Tuning a helical minibinder against a PcfJ domain-containing protein

The starting design is a 68-residue minibinder that lays three helices against a PcfJ domain-containing protein from Escherichia coli. All structures and binding outcomes here come from computation, and none has been measured.

Target, possibly one domain of the full protein: PSFWRLSDEWTRQVKNNDIPVIPKWKGTGINWQKVDNGVNELITFDALCQEGQEMEHCVASYADWCASGEYIAISVLMDNERATLGLSRKEHDLTYQFDQMRGIRNQAVSRNMLIKGRHILKIINSSLKR

Starting binder: MSVVTTMNYILYLGNRAARQHPGIDLDELRREMIARADELARESGNPEYYELRDRFISNVDELIARLR

Structure prediction before any mutation:
């Protein structure tokens, strides 16, 4: 099976001190510091792992979808509420759709945070049209 | 290398395997991911694996549910 092959290759690399580096991906290209400094797009495996650890959920498992461009994961902090926003896009679609927005331990988020997540989605999809 | 990092790599590899092989047997993939994590726990002797195992399995199940 393909999993055992990938896992064996990875295990060999670790034993040889050749820690594999999962390349960072491009993401949206939006400079979120200028747009909204409470928004942090997660564009590396380490960033996804940190988010999953801090929020106690499994966003790191989405890394391959993120690398392919089919998923965008974003950490959002607003009004002392923290959430992880997920946006998905099927292969060949031009725009993203709202997938989920979860608080710590996958708890539901406030209505204002949902509104924030949909606003972020609109910004991202508007940037793709240009 | 931390236990959390190792577990996250297993999740990454499982997701990649499923994407490279559409139609993969997801029940078998679940078993393989858990077996690999258990193998690495035995080899390392690090008891932190056993403290985090239930959380890891929950993460595997979430990934598998997403792939269905």
């Amino acid at each position: 099976p393909s999993f055992w092959r990938l896992s064996d290759e990875w295990t060999r690399q670790v034993k040889n001190n050749d820690i594999p580096v999962i390349p960072k991906w491009k993401g949206t290209g939006i400079n979120w510091q200028k747009v909204d400094n409470g928004v942090n797009e997660l564009i590396t495996f380490d960033a996804l792992c940190q988010e999953g650890q801090e929020m106690e959920h499994c966003v790191a498992s989405y890394a391959d979808w993120c690398a392919s461009g089919e998923y965008i994961a974003i950490s959002v902090l607003m009004d002392n509420e923290r959430a992880t926003l997920g946006l998905s896009r099927k292969e060949h679609d031009l725009t993203y759709q709202f997938d989920q927005m979860r608080g710590i331990r996958n708890q539901a988020v406030s209505r204002n945070m949902l509104i924030k997540g949909r606003h972020i989605l609109k910004i991202i999809n508007s940037s793709l049209k240009r | 290398m931390s236990v959390v990092t190792t577990m996250n790599y297993i999740l990454y590899l499982g997701n990649r395997a499923a994407r490279q092989h559409p139609g993969i047997d997801l029940d078998e993939l679940r078993r393989e991911m858990i077996a690999r994590a258990d193998e690495l726990a035995r080899e390392s002797g690090n008891p932190e694996y056993y403290e985090l195992r239930d959380r890891f399995i929950s993460n595997v199940d979430e990934l598998i549910a997403r792939l269905r």

The binder's first helix runs across the site, with Tyr9 and Tyr12 against target Ile22 and Phe45. Its second helix meets the target's N-terminal helix around Phe3, Trp4 and Trp10, while its third reaches target Cys58, Tyr62 and Trp65.

The first design changes the binder by Asn8→Tyr/Ala35→Tyr. Asn8, in the first helix, rests on target Phe45, Cys49 and Ala60, and Ala35, in the second, grazes target Trp4. The pair is expected to help and becomes the current lead. The binder shifts, leaving Tyr8 on Cys49 and Ala60 and Tyr35 without a lasting partner. A ring may cover that nonpolar patch better, though neither change is tested alone.

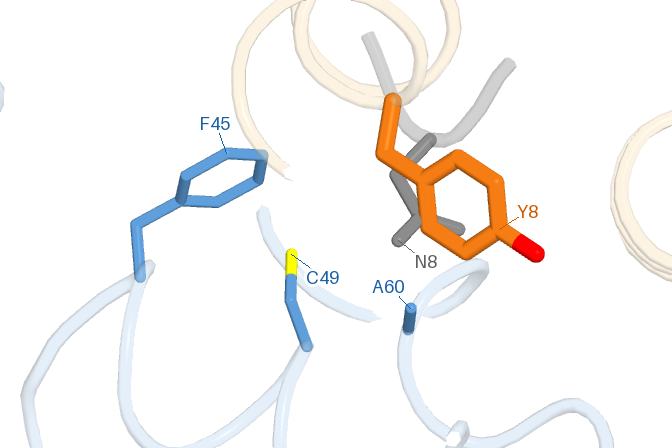
Asn8→Tyr, with the old side chain gray, the new one orange, and target Phe45, Cys49 and Ala60 blue. The close-ups each come from a single predicted structure, whose polar contacts are dashed; the text counts only contacts that most of the models share.

Next, Leu11→Met alters a first-helix residue that just brushes target Ser61. It is predicted to be deleterious. Methionine sits more fully against Ser61, but binder Asn59 loses its hydrogen bonds to that serine, which may be a poor trade.

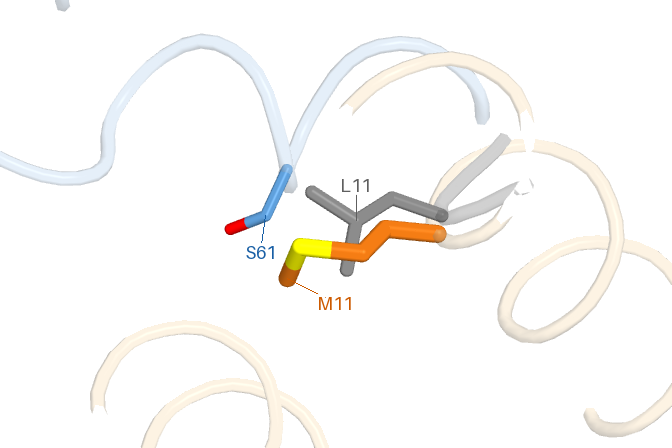
Leu11→Met beside target Ser61.

Leu40→Gly removes a second-helix side chain lying on target Val14 and Lys15. This is expected to hurt badly. Glycine holds no contact there, and probably costs both nonpolar packing and helix stability.

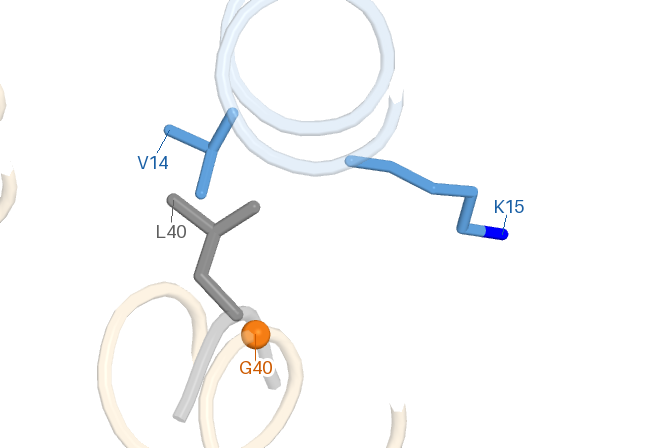
Leu40→Gly with target Val14 and Lys15.

Leu11→Phe puts a ring where leucine skims target Ser61. The prediction is deleterious. Phenylalanine presses on Ser61 and the binder shifts. Together with the methionine result, this suggests limited room here.

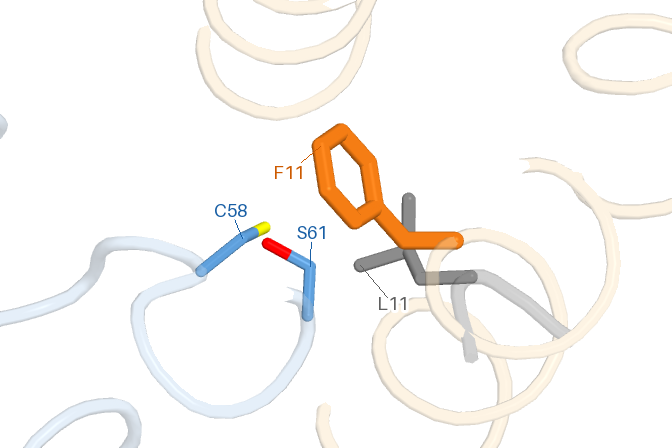
Leu11→Phe near target Cys58 and Ser61.

In the third helix comes Glu62→Asp/Arg66→Leu. Both original residues hydrogen-bond to target Tyr62, and Arg66 also lies on target Trp65 and forms a salt bridge with Asp99. The pair is predicted to be strongly deleterious. The binder cannot be placed reliably, so there are no new contacts to explain why.

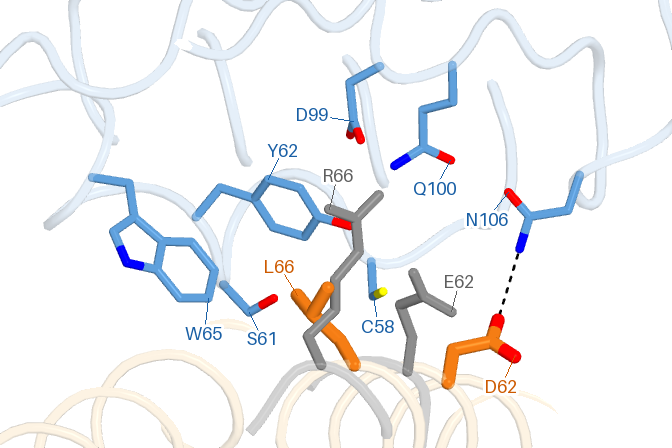
Glu62→Asp/Arg66→Leu with target Cys58, Ser61, Tyr62, Trp65 and Asp99.

Thr5→Tyr/Glu43→Phe replaces a first-helix threonine touching target Phe45 and a second-helix glutamate paired with target Lys15. Predicted to be beneficial, both changes join the current lead. Tyr5 reaches target Ile19, Phe45 and Asp46 and hydrogen-bonds to the backbone of Pro20 and Ile22, while Phe43 rests on Lys15 without the salt bridge. Tyrosine's ring and hydroxyl seem suited to a loop offering both nonpolar surface and free backbone, but Phe43 may also contribute.

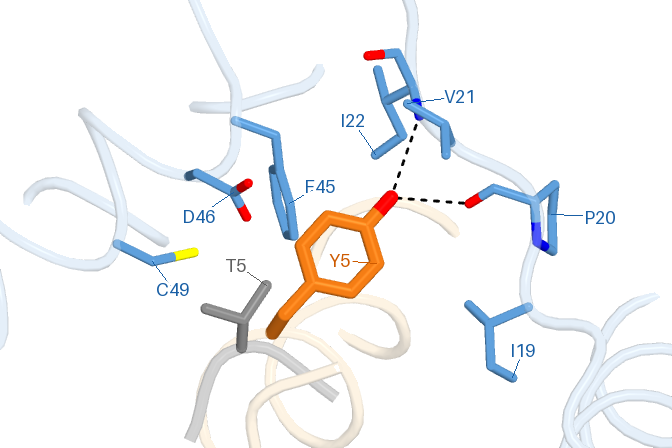
Thr5→Tyr among target Ile19, Pro20, Ile22, Phe45 and Asp46.

Leu13→Met changes a first-helix contact with target Trp10. It is expected to hurt considerably. Methionine still meets Trp10, while binder Tyr5 loses its bond to target Pro20. Branched leucine may fit the ring more snugly than a flexible chain does.

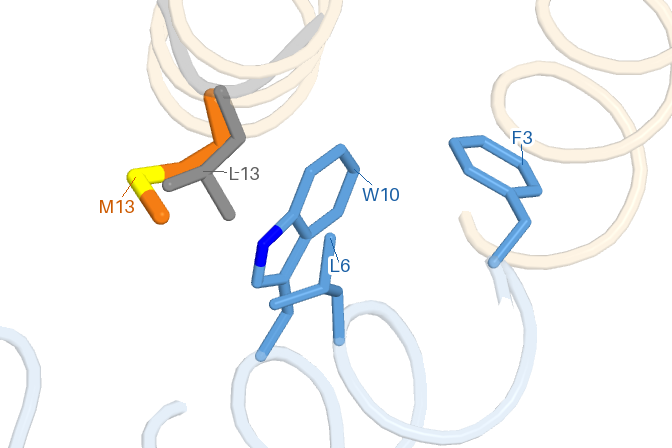
Leu13→Met with target Phe3, Leu6 and Trp10.

The next design is Ile10→Leu/Arg36→Val. Ile10, in the first helix, lightly touches target Phe3 and Trp10. Arg36, in the second, hydrogen-bonds to target Ser7 and Thr11 and pairs with Asp8. Together the changes are expected to hurt. Leu10 only grazes Trp10, and Val36 lies on Ser7 and Trp10. Losing arginine's polar network is a plausible cause, though it is not isolated.

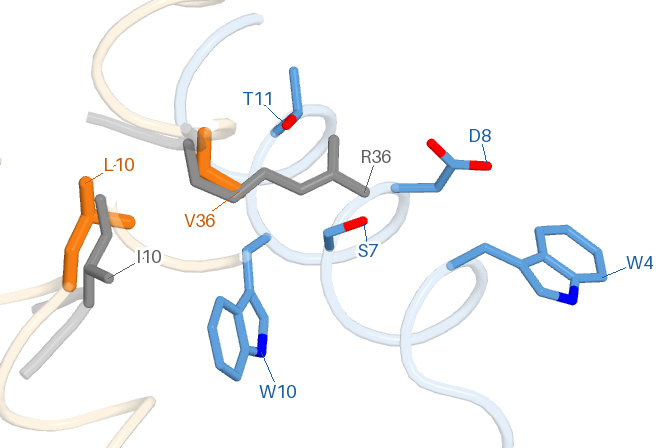
Ile10→Leu/Arg36→Val with target Ser7, Asp8, Trp10 and Thr11.

Asn15→His alters a first-helix residue set against target Asp64 and Trp65. This is predicted to be beneficial and is carried into the current lead. Histidine keeps both contacts, adds target Tyr62, and hydrogen-bonds to the backbone of Ser61 and Asp64. A polar ring likely suits this spot because it can meet aromatic neighbours and backbone together.

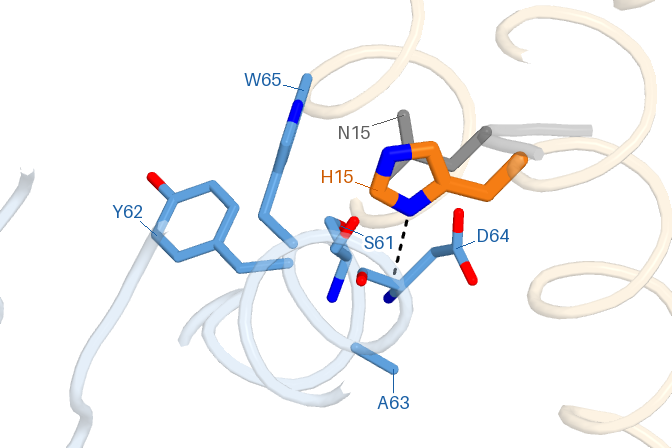
Asn15→His with target Ser61, Tyr62, Asp64 and Trp65.

Tyr12→Ala/His21→Tyr follows. Tyr12 spans target Ile22, Phe45, Ala63 and Asp64, and His21, in a binder loop, bonds to the backbone of target Pro1. The predicted effect is strongly deleterious. Tyr21 keeps that bond and adds target Ser2, but Ala12 touches only target Ser61. The missing ring at position 12 is the likelier cause, although the changes are not separated.

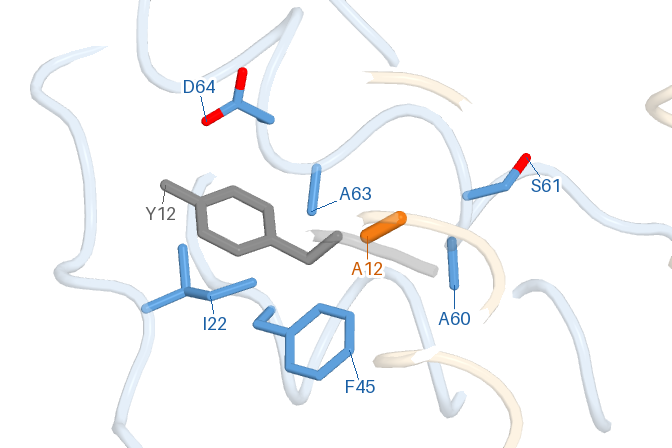
Tyr12→Ala with target Ile22, Phe45, Ser61, Ala63 and Asp64.

Asn59→Tyr enlarges a third-helix residue that touches target Cys58 and hydrogen-bonds to Ser61. It is expected to hurt. Tyrosine lies on target His57 and Cys58 and bonds to the backbone of Glu56, which apparently does not repay the lost Ser61 bonds.

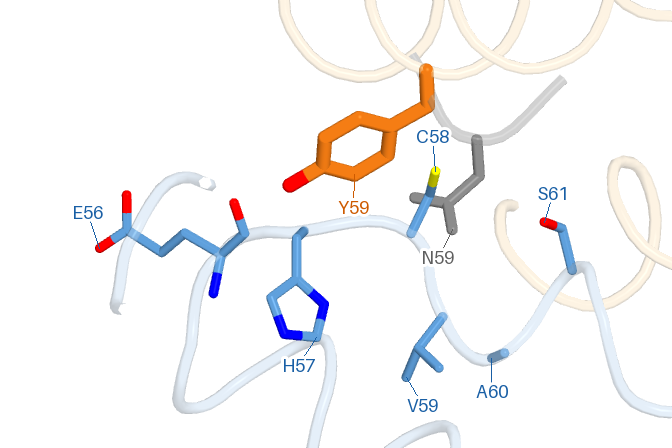
Asn59→Tyr with target Glu56, His57, Cys58 and Ser61.

Gly14→Asn adds a side chain at a first-helix position with no lasting target contact. The change is predicted to be highly deleterious. Asparagine reaches target Phe3, but binder Tyr5 loses both bonds to the target loop. The added bulk may disturb how the helix sits.

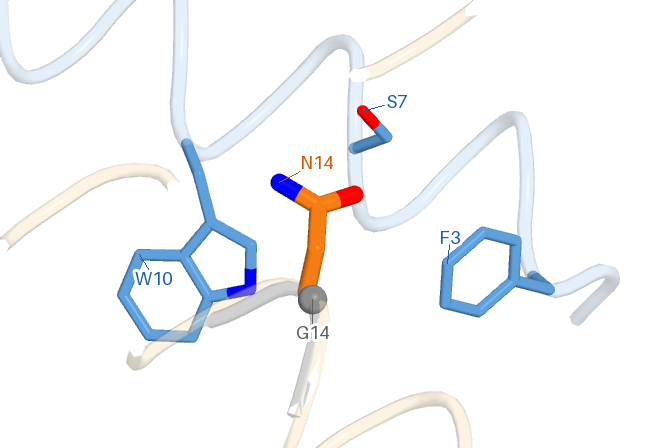
Gly14→Asn near target Phe3, Ser7 and Trp10.

His15→Ser shrinks the residue nestled against target Tyr62, Asp64 and Trp65. This is expected to hurt a great deal. Serine touches and bonds to Asp64 alone, supporting the idea that this position needs reach as well as polarity.

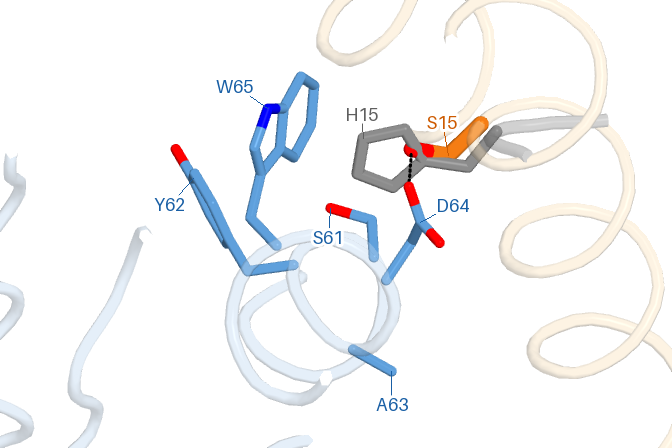
His15→Ser with target Ser61, Tyr62, Asp64 and Trp65.

Tyr5→Leu/Tyr9→His replaces two rings at the target loop, where Tyr5 bonds to the backbone and Tyr9 covers target Ile19, Pro20 and Ile22. A strongly deleterious effect is predicted. Leu5 merely skims target Phe45 and Asp46, and His9 meets Ile19 and Phe45. Lost hydrogen bonds and reduced loop coverage could both matter.

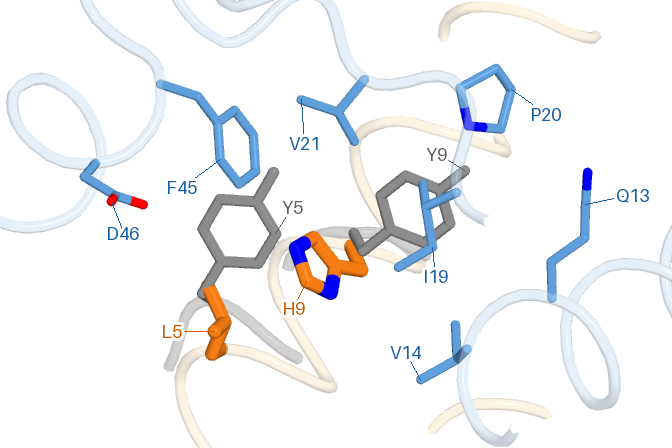
Tyr5→Leu/Tyr9→His with target Ile19, Pro20, Phe45 and Asp46.

Arg19→Lys/Arg66→Met exchanges two arginines that touch target Trp65. Arg19, in the first helix, pairs with target Asp64 and Glu70, and Arg66 with target Asp99. The combination is expected to hurt severely. Lys19 keeps both salt bridges but trades a bond to the Asp64 backbone for one to target Ser68. Met66 stays on target Tyr62 and Trp65 with no hydrogen bond or salt bridge. Both designs lacking Arg66 fare poorly, hinting that its charge matters, but each carries a second change.

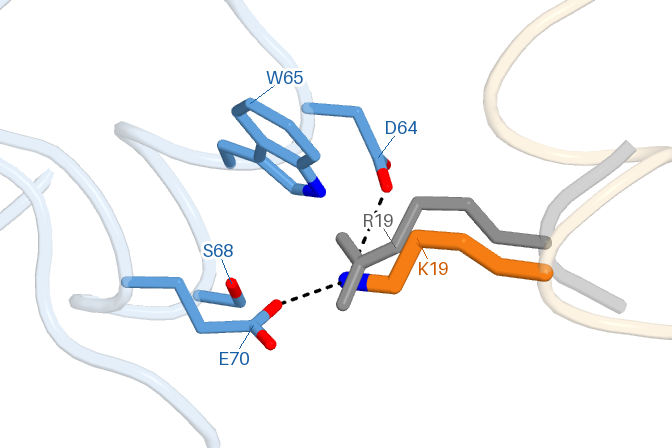
Arg19→Lys with target Asp64, Trp65, Ser68 and Glu70.

Arg55→Tyr/Glu62→Gln neutralizes two third-helix charges. Arg55 pairs with target Glu56, and Glu62 contacts target Cys58, Ser61 and Tyr62. This is predicted to be very deleterious. Tyr55 stays on Glu56 and bonds to the backbone of target Gly52, while Gln62 retains only Cys58. The lost salt bridge, the lost Tyr62 hydrogen bond, or both may be responsible.

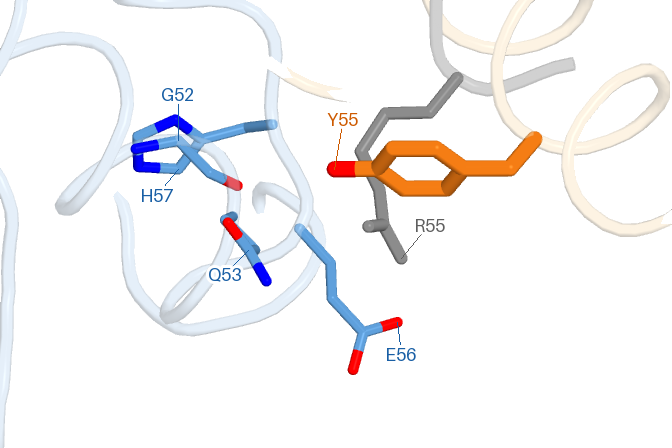
Arg55→Tyr with target Gly52, Gln53, Glu56 and His57.

Ile10→Val trims one carbon from a side chain resting on target Trp10. It is predicted to be neutral, so the current lead keeps isoleucine. Valine maintains the contact, suggesting that the extra carbon adds little.

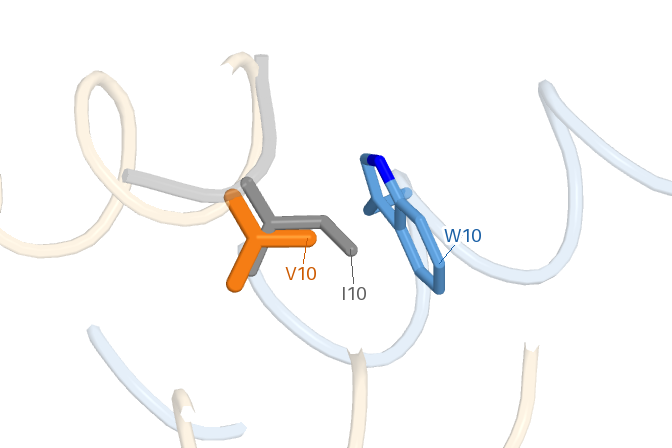
Ile10→Val beside target Trp10.

The best design overall carries Thr5→Tyr/Asn8→Tyr/Asn15→His/Ala35→Tyr/Glu43→Phe. Its interface is modelled with confidence, and it is predicted to bind far better than the starting design.

Final binder: MSVVYTMYYILYLGHRAARQHPGIDLDELRREMIYRADELARFSGNPEYYELRDRFISNVDELIARLR

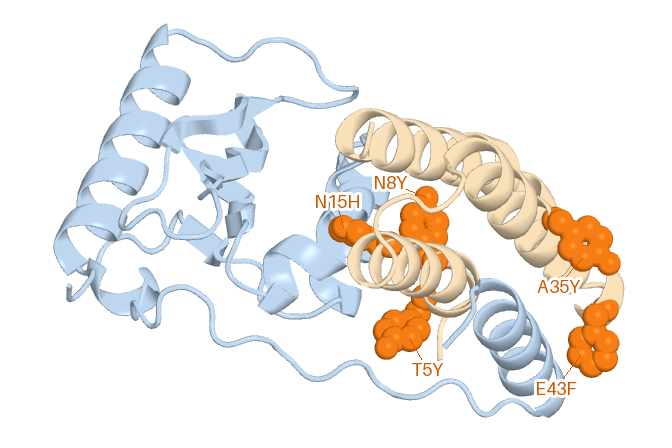
The final complex, with the target pale blue, the binder pale orange and the changed side chains as orange spheres.

For this target, the predictions favor a first helix rich in rings that can also hydrogen-bond: Tyr5 and Tyr9 at the target's Ile19 to Ile22 loop, Tyr8 and Tyr12 around target Phe45, and His15 beside target Tyr62 and Trp65. Of these, only His15 is tested alone. They also favor Leu13 on target Trp10, Leu40 on target Val14, and a compact, polar Asn59 at target Ser61.

Paired changes suggest keeping long charged side chains: binder Arg19, Arg36, Arg55 and Arg66 opposite the target's acidic residues, and Glu62 at target Tyr62. The predictions tolerate valine at binder position 10, but argue against longer or bulkier side chains at 11, 14 and 59, and against cutting back those at 15, 40 and probably 12.